The target is a bacterial prephenate dehydratase, or possibly one domain of it.

Target sequence: MKKISIQGIKGSFHEDAARKYFGDDVEIVECRTFRKVCELLDRDEVNGAVMAIENSIAGSLLANYALLQDFHLHVVGEIYLHIQMNLMVYPGVKIEDIQEIHSHPIALRQCSEYIDQHFGEIGLREKSDTAGAAQELAREKYKNVAAIGNQRSAEIYGLEVLERGIETNKKNYTRFFVLSKHNNPIAGTNKASISFQCGHYYGALAKVLTIFGDNKINLTKIQSIPIVGRPNEYSFHVDLEYDTEDNYERAIHLVLKNVSSLAIMGEYKKGDIELNKPQTSSNG

Starting minibinder: SRGYKYYYRDGIVYLVDPDGSIVEAANAAISPAAAFRLLSRYKDAPYFEENEDGEFVEVEIDR

All structures and binding effects described here are computed rather than measured.

Round 1 combines D19H and R41H in the starting binder, whose loop residue Asp19 grazes target Asn183 and Pro185 and whose helical Arg41 rests against target His72. The variant gains predicted affinity and becomes the working design. His19 hydrogen-bonds to the Asn183 backbone and lies against Pro185, while His41 adds a hydrogen bond to His72. Histidine offers both a flat face and polar nitrogens, which may suit both sites.

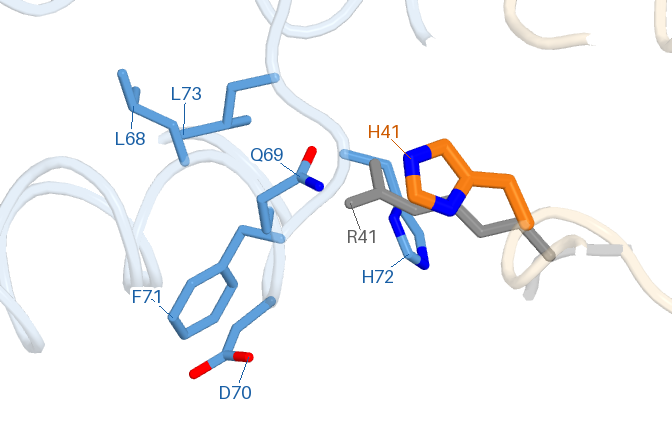
R41H near target His72, with the old side chain gray, the new one orange and target residues blue. Throughout, dashed lines are the polar contacts of just the one model drawn; a bond that most other predictions lack is treated as absent in the text.

Round 2 pairs I22V and S40N. The binder's loop residue Ile22 leans on target Ile264, and helical Ser40 skims target His72. With these mutations, predicted affinity falls sharply. Val22 hardly reaches Ile264 and Asn40 finds no lasting partner. Reduced hydrophobic contact is a plausible cause, though neither mutation is tested alone.

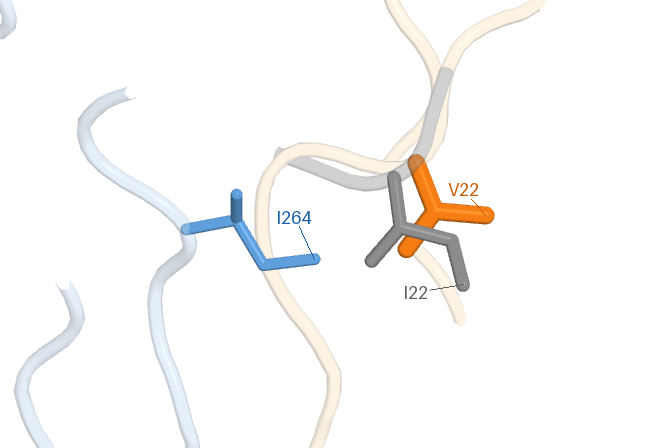
I22V beside target Ile264.

Round 3 introduces D10G, where a binder loop brushes target Lys257, and L38M, where the helix meets target Ser260. This binder is predicted to stick far less well than the working design. Met38 still meets Ser260, while Gly10 makes no stable contact. Glycine may loosen the loop, but these small contact changes do not explain the loss.

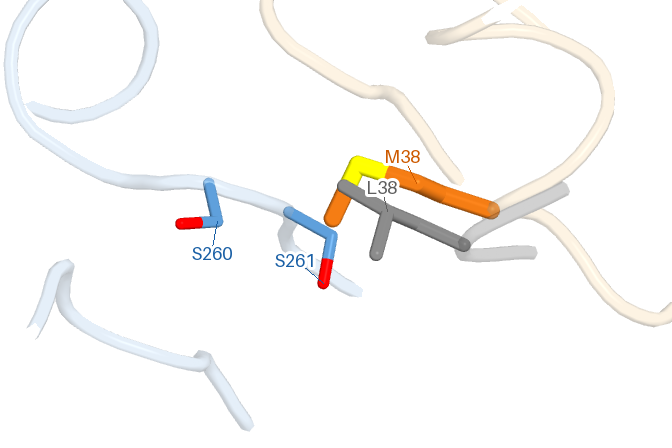
L38M beside target Ser260 and Ser261.

Round 4 combines E24R and H41Y. Glu24, on the binder's third strand, lies against target Ala263, and His41 bonds to target His72. The variant loses predicted affinity. Arg24 retains Ala263 and bonds to His72, but Tyr41 only rests against that histidine, and binder Asn27 loses its bond to the target's Lys257 backbone. The new bond apparently fails to compensate.

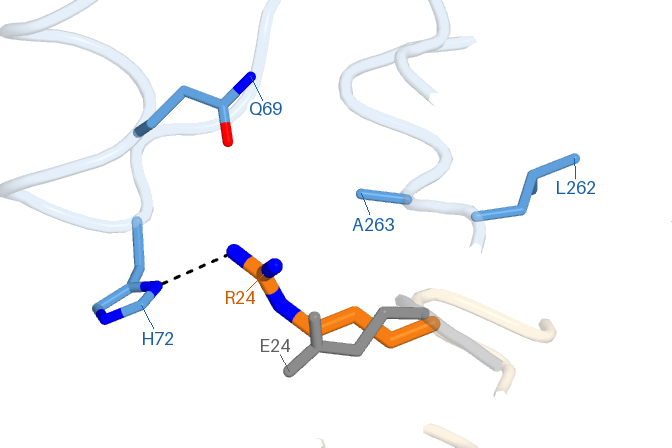
E24R near target Gln69, His72, Leu262 and Ala263.

Round 5 joins I22A to E24R, changing the binder's contacts with target Ile264 and Ala263. Computed affinity drops steeply, and the binder cannot be placed reliably. Since E24R was less costly in its previous pairing, suspicion falls on shortening Ile22, without proof.

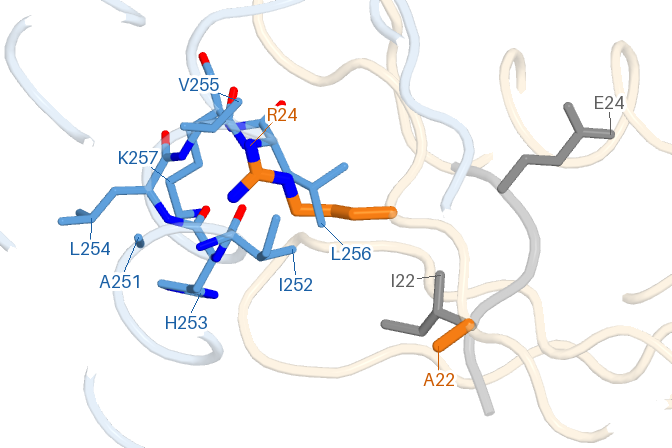
E24R and I22A laid onto the earlier pose, with target Ala251 through Lys257.

Round 6 tests H19D, replacing the binder histidine that engages target Asn183 and Pro185. The resulting binder is expected to hold less well than the working design. Asp19 only grazes Asn183. This reversion isolates a benefit of His19 in the present background, probably from its backbone bond and ring contact.

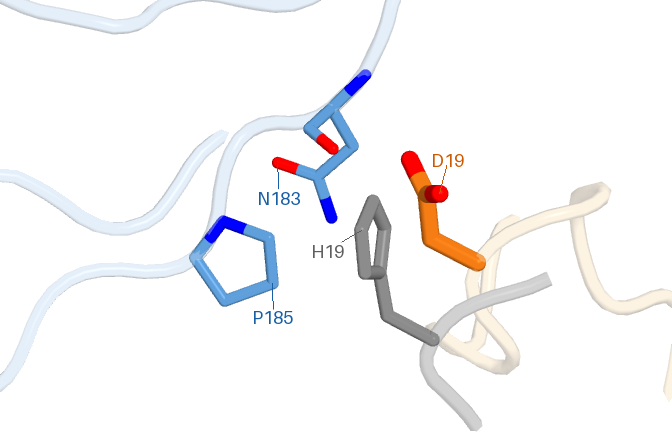
H19D beside target Asn183 and Pro185.

Round 7 makes S21V in the same binder loop, where serine lightly contacts target Asn183 and Pro185. The S21V variant loses much of its predicted affinity. Val21 settles against Pro185, but binder Asn27 no longer nestles against target Ser260. A branched side chain may distort the loop and shift the adjoining strand.

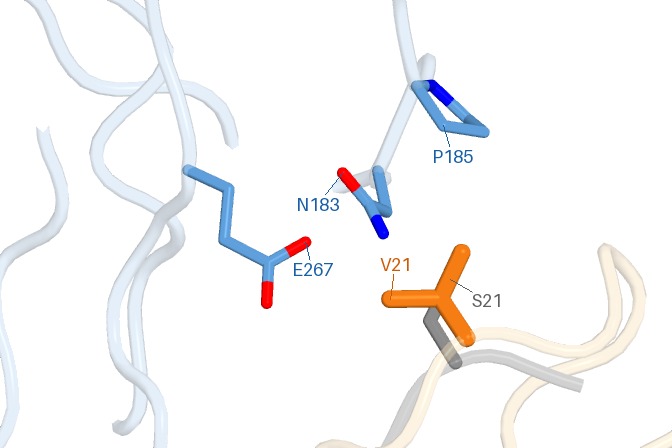
S21V near target Asn183, Pro185 and Glu267.

Round 8 tests A25K on the binder's third strand, where alanine touches target Leu256 and pairs with the Leu262 backbone. With A25K, predicted affinity plummets, and no credible complex emerges. A long, charged side chain probably cannot fit this hydrophobic space.

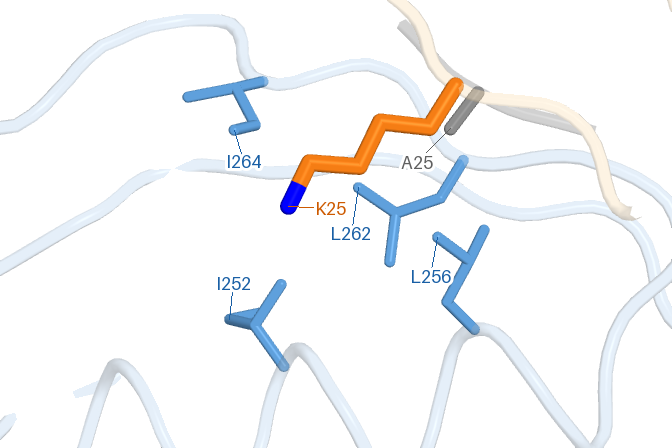
A25K among target Ile252, Leu256, Leu262 and Ile264.

Round 9 applies D17Q to a binder loop aspartate that hydrogen-bonds to target Asn183. The binder bearing D17Q is predicted to bind more weakly than the working design. Gln17 merely brushes target His74 and Asn183, suggesting that the longer, neutral side chain misses the bonding geometry.

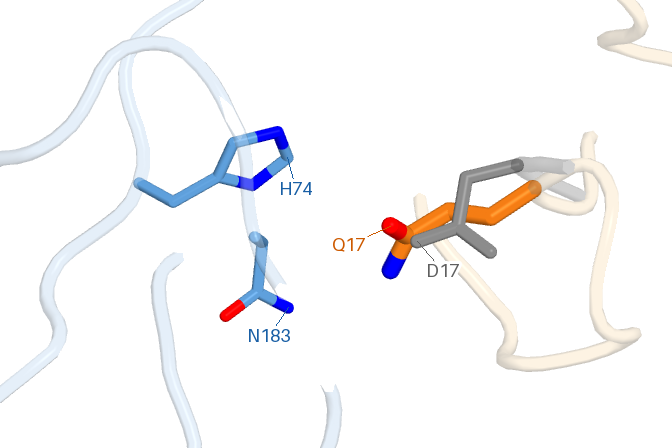
D17Q near target His74 and Asn183.

Round 10 replaces that same Asn183-bonded aspartate through D17T. The variant loses computed affinity. Thr17 touches Asn183 without bonding, and the binder's His19 and Asn27 lose their bonds to the target backbone at Asn183 and Lys257. Binder Arg2 also approaches the like-charged target Lys181. Both substitutions suggest that the short carboxylate helps anchor this loop.

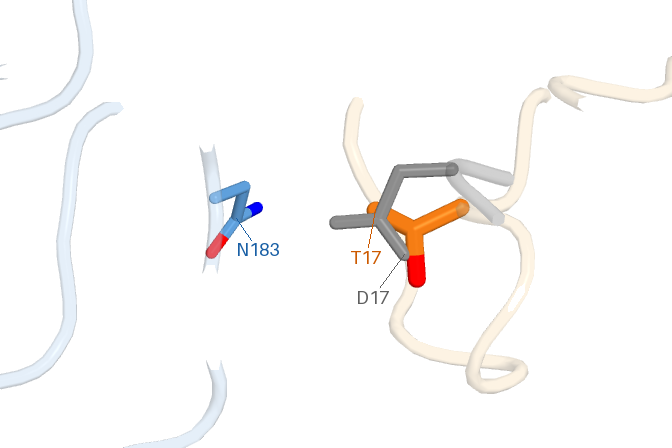
D17T beside target Asn183.

Round 11 introduces S31D at a binder loop position with no persistent target contact. With S31D, predicted affinity rises, and the mutation joins D19H and R41H in the working design. Asp31 sits against target Ser260 and hydrogen-bonds to it, while binder Ile30 now meets target Asn258. These gains apparently outweigh several costs: binder Ile22 and Ala26 leave target Ile264 and Ser261, Asn27 gives up its Lys257 bond, and binder Arg37 nears the similarly positive target Arg230.

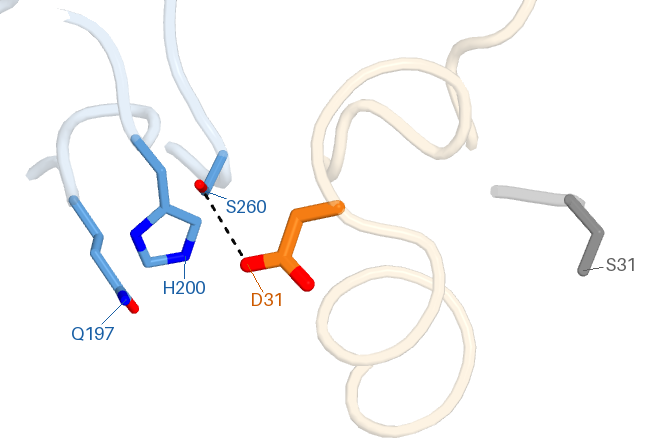
S31D near target Gln197, His200 and Ser260, with the old binder laid onto the new pose.

Round 12 combines N27Y and I30V. The binder's Asn27 bonds to the target backbone at Leu256 and Ser260, and Ile30 contacts Asn258. This binder is predicted to attach far more weakly than the working design, and its position becomes uncertain. Tyrosine likely cannot reproduce asparagine's compact backbone bonding, although I30V may contribute.

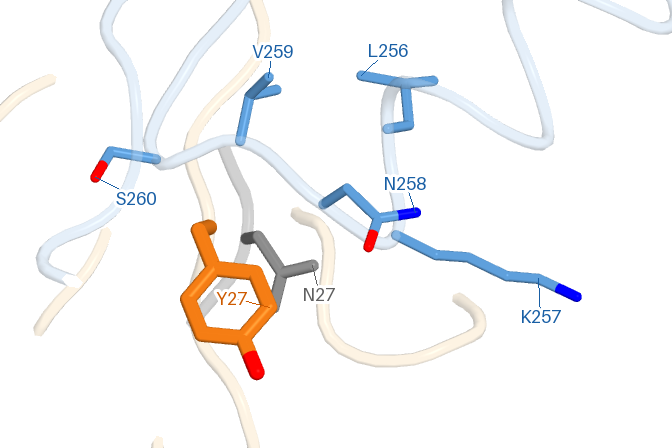
N27Y laid onto the earlier pose, with target Leu256 through Ser260.

Round 13 revisits H19D, now with Asp31 present and binder His19 still engaging target Asn183 and Pro185. The variant roughly keeps its predicted affinity, and His19 is retained. This time Asp19 bonds to the Asn183 backbone. Binder Asp17 switches to target His74, binder Ser21 and Glu24 bond to target Asn183 and His72, and binder Ala25 leaves Leu256. Histidine's advantage thus seems to depend on whether the surrounding contacts can compensate.

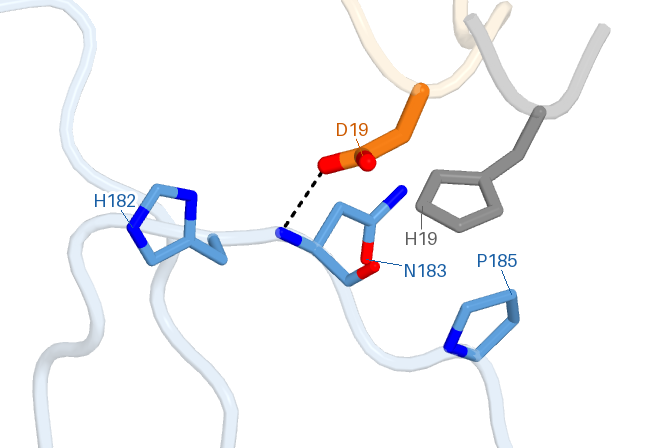
H19D near target His182, Asn183 and Pro185.

Round 14 pairs V23S and E24D on the binder's third strand, where Val23 pairs with the target's Ile264 backbone and Glu24 contacts Ala263. With this pair, modelled affinity falls heavily, leaving no dependable binding geometry. Serine and aspartate favor strands less than the residues they replace, so the pairing may unravel.

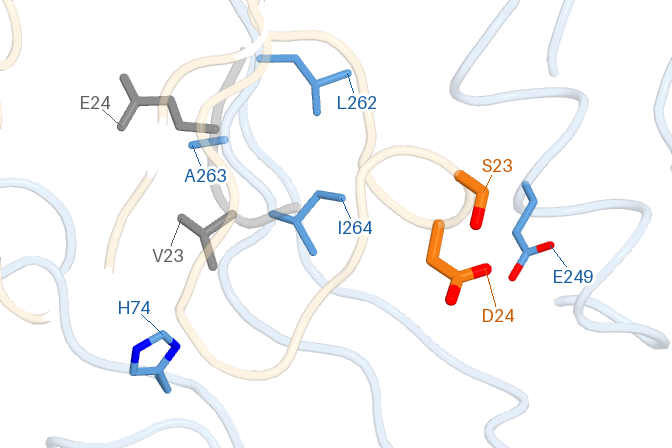
V23S and E24D laid onto the earlier pose, with target His74, Leu262, Ala263 and Ile264.

Round 15 combines A25V and A34V. The binder's Ala25 touches target Leu256 and pairs with Leu262, while helical Ala34 touches Ser260. This binder is expected to stick much less well than the working design. Val25 keeps the backbone bond but leans on Leu262 instead of Leu256, and Val34 stays against Ser260. Binder Ile12 leaves Leu256 and Asp31 loses its Ser260 bond, while binder Tyr42 and Ser21 bond to His72 and Asn183. Added bulk at either site may displace the binder.

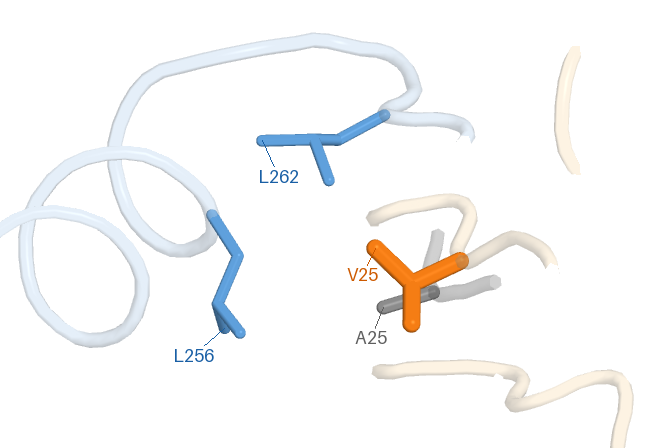
A25V beside target Leu256 and Leu262.

Round 16 introduces I12D and S21N. Ile12, on the binder's second strand, covers target Leu256, and Ser21 skims Asn183 and Pro185. The variant loses predicted affinity by a wide margin. Asp12 puts a charge against the leucine, while Asn21 takes over the Asn183 backbone bond and Pro185 contact from His19. Binder Asp17 also loses its Asn183 bond, though Tyr42 gains one to target His72. Either the misplaced charge or the disrupted loop could be responsible.

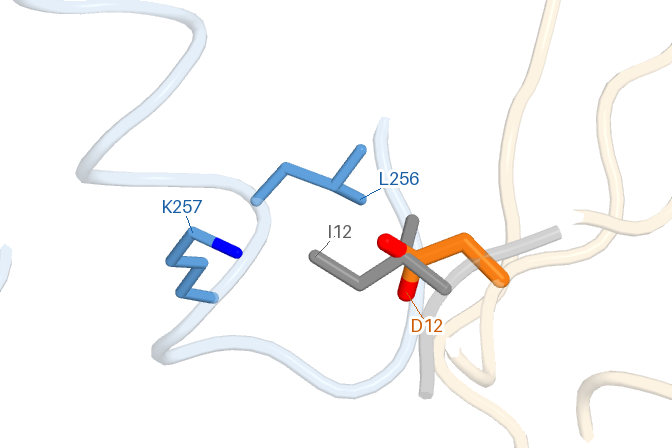
I12D beside target Leu256 and Lys257.

Round 17 pairs D17P and R37I. The binder's Asp17 bonds to target Asn183, and helical Arg37 lies near target Arg230. With these mutations, predicted affinity collapses, and no reliable complex is obtained. Proline removes the carboxylate and constrains the loop, which may mask any relief of charge repulsion.

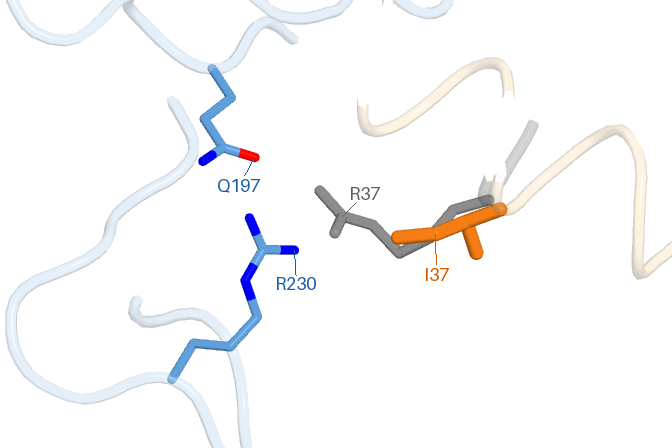
R37I laid onto the earlier pose, with target Gln197 and Arg230.

The best design overall carries D19H, S31D and R41H. It has a confidently modelled interface and is predicted to bind far better than the starting binder.

Final sequence: SRGYKYYYRDGIVYLVDPHGSIVEAANAAIDPAAAFRLLSHYKDAPYFEENEDGEFVEVEIDR

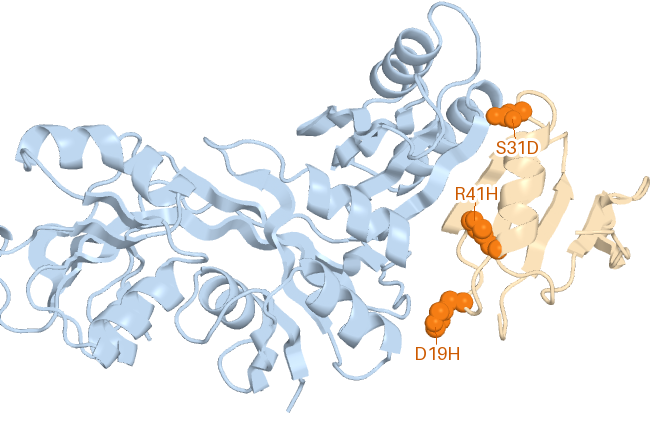
The final complex, with the target pale blue, the binder pale orange and mutated side chains as orange spheres.

The predictions favor a binder that pairs a strand with the target backbone at Ser260, Leu262 and Ile264. On that binder strand, they favor strand-compatible residues such as Val23 and Glu24, a small Ala25, and Asn27 to bond with the target's Leu256 backbone. The Leu256 side chain is covered by the binder's hydrophobic Ile12, Tyr14 and Ala25. Around target Ser260 and Asn258, the preferred arrangement has Asp31 as a hydrogen-bond acceptor, flanked by Ile30 and Ala34. At target Asn183 and Pro185, it has Asp17, a small Ser21 and His19, whose advantage depends on context. His41 is carried along, but its own benefit is never isolated.

The clearest things to avoid are lysine at binder position 25, valine at 21 and loss of the aspartate at 17. Paired mutations also caution against charge at 12, bulk at 27 or 34, shortening Ile22 and weakening the paired strand. A new local contact is not enough, since several variants gain one while losing established contacts and predicted affinity.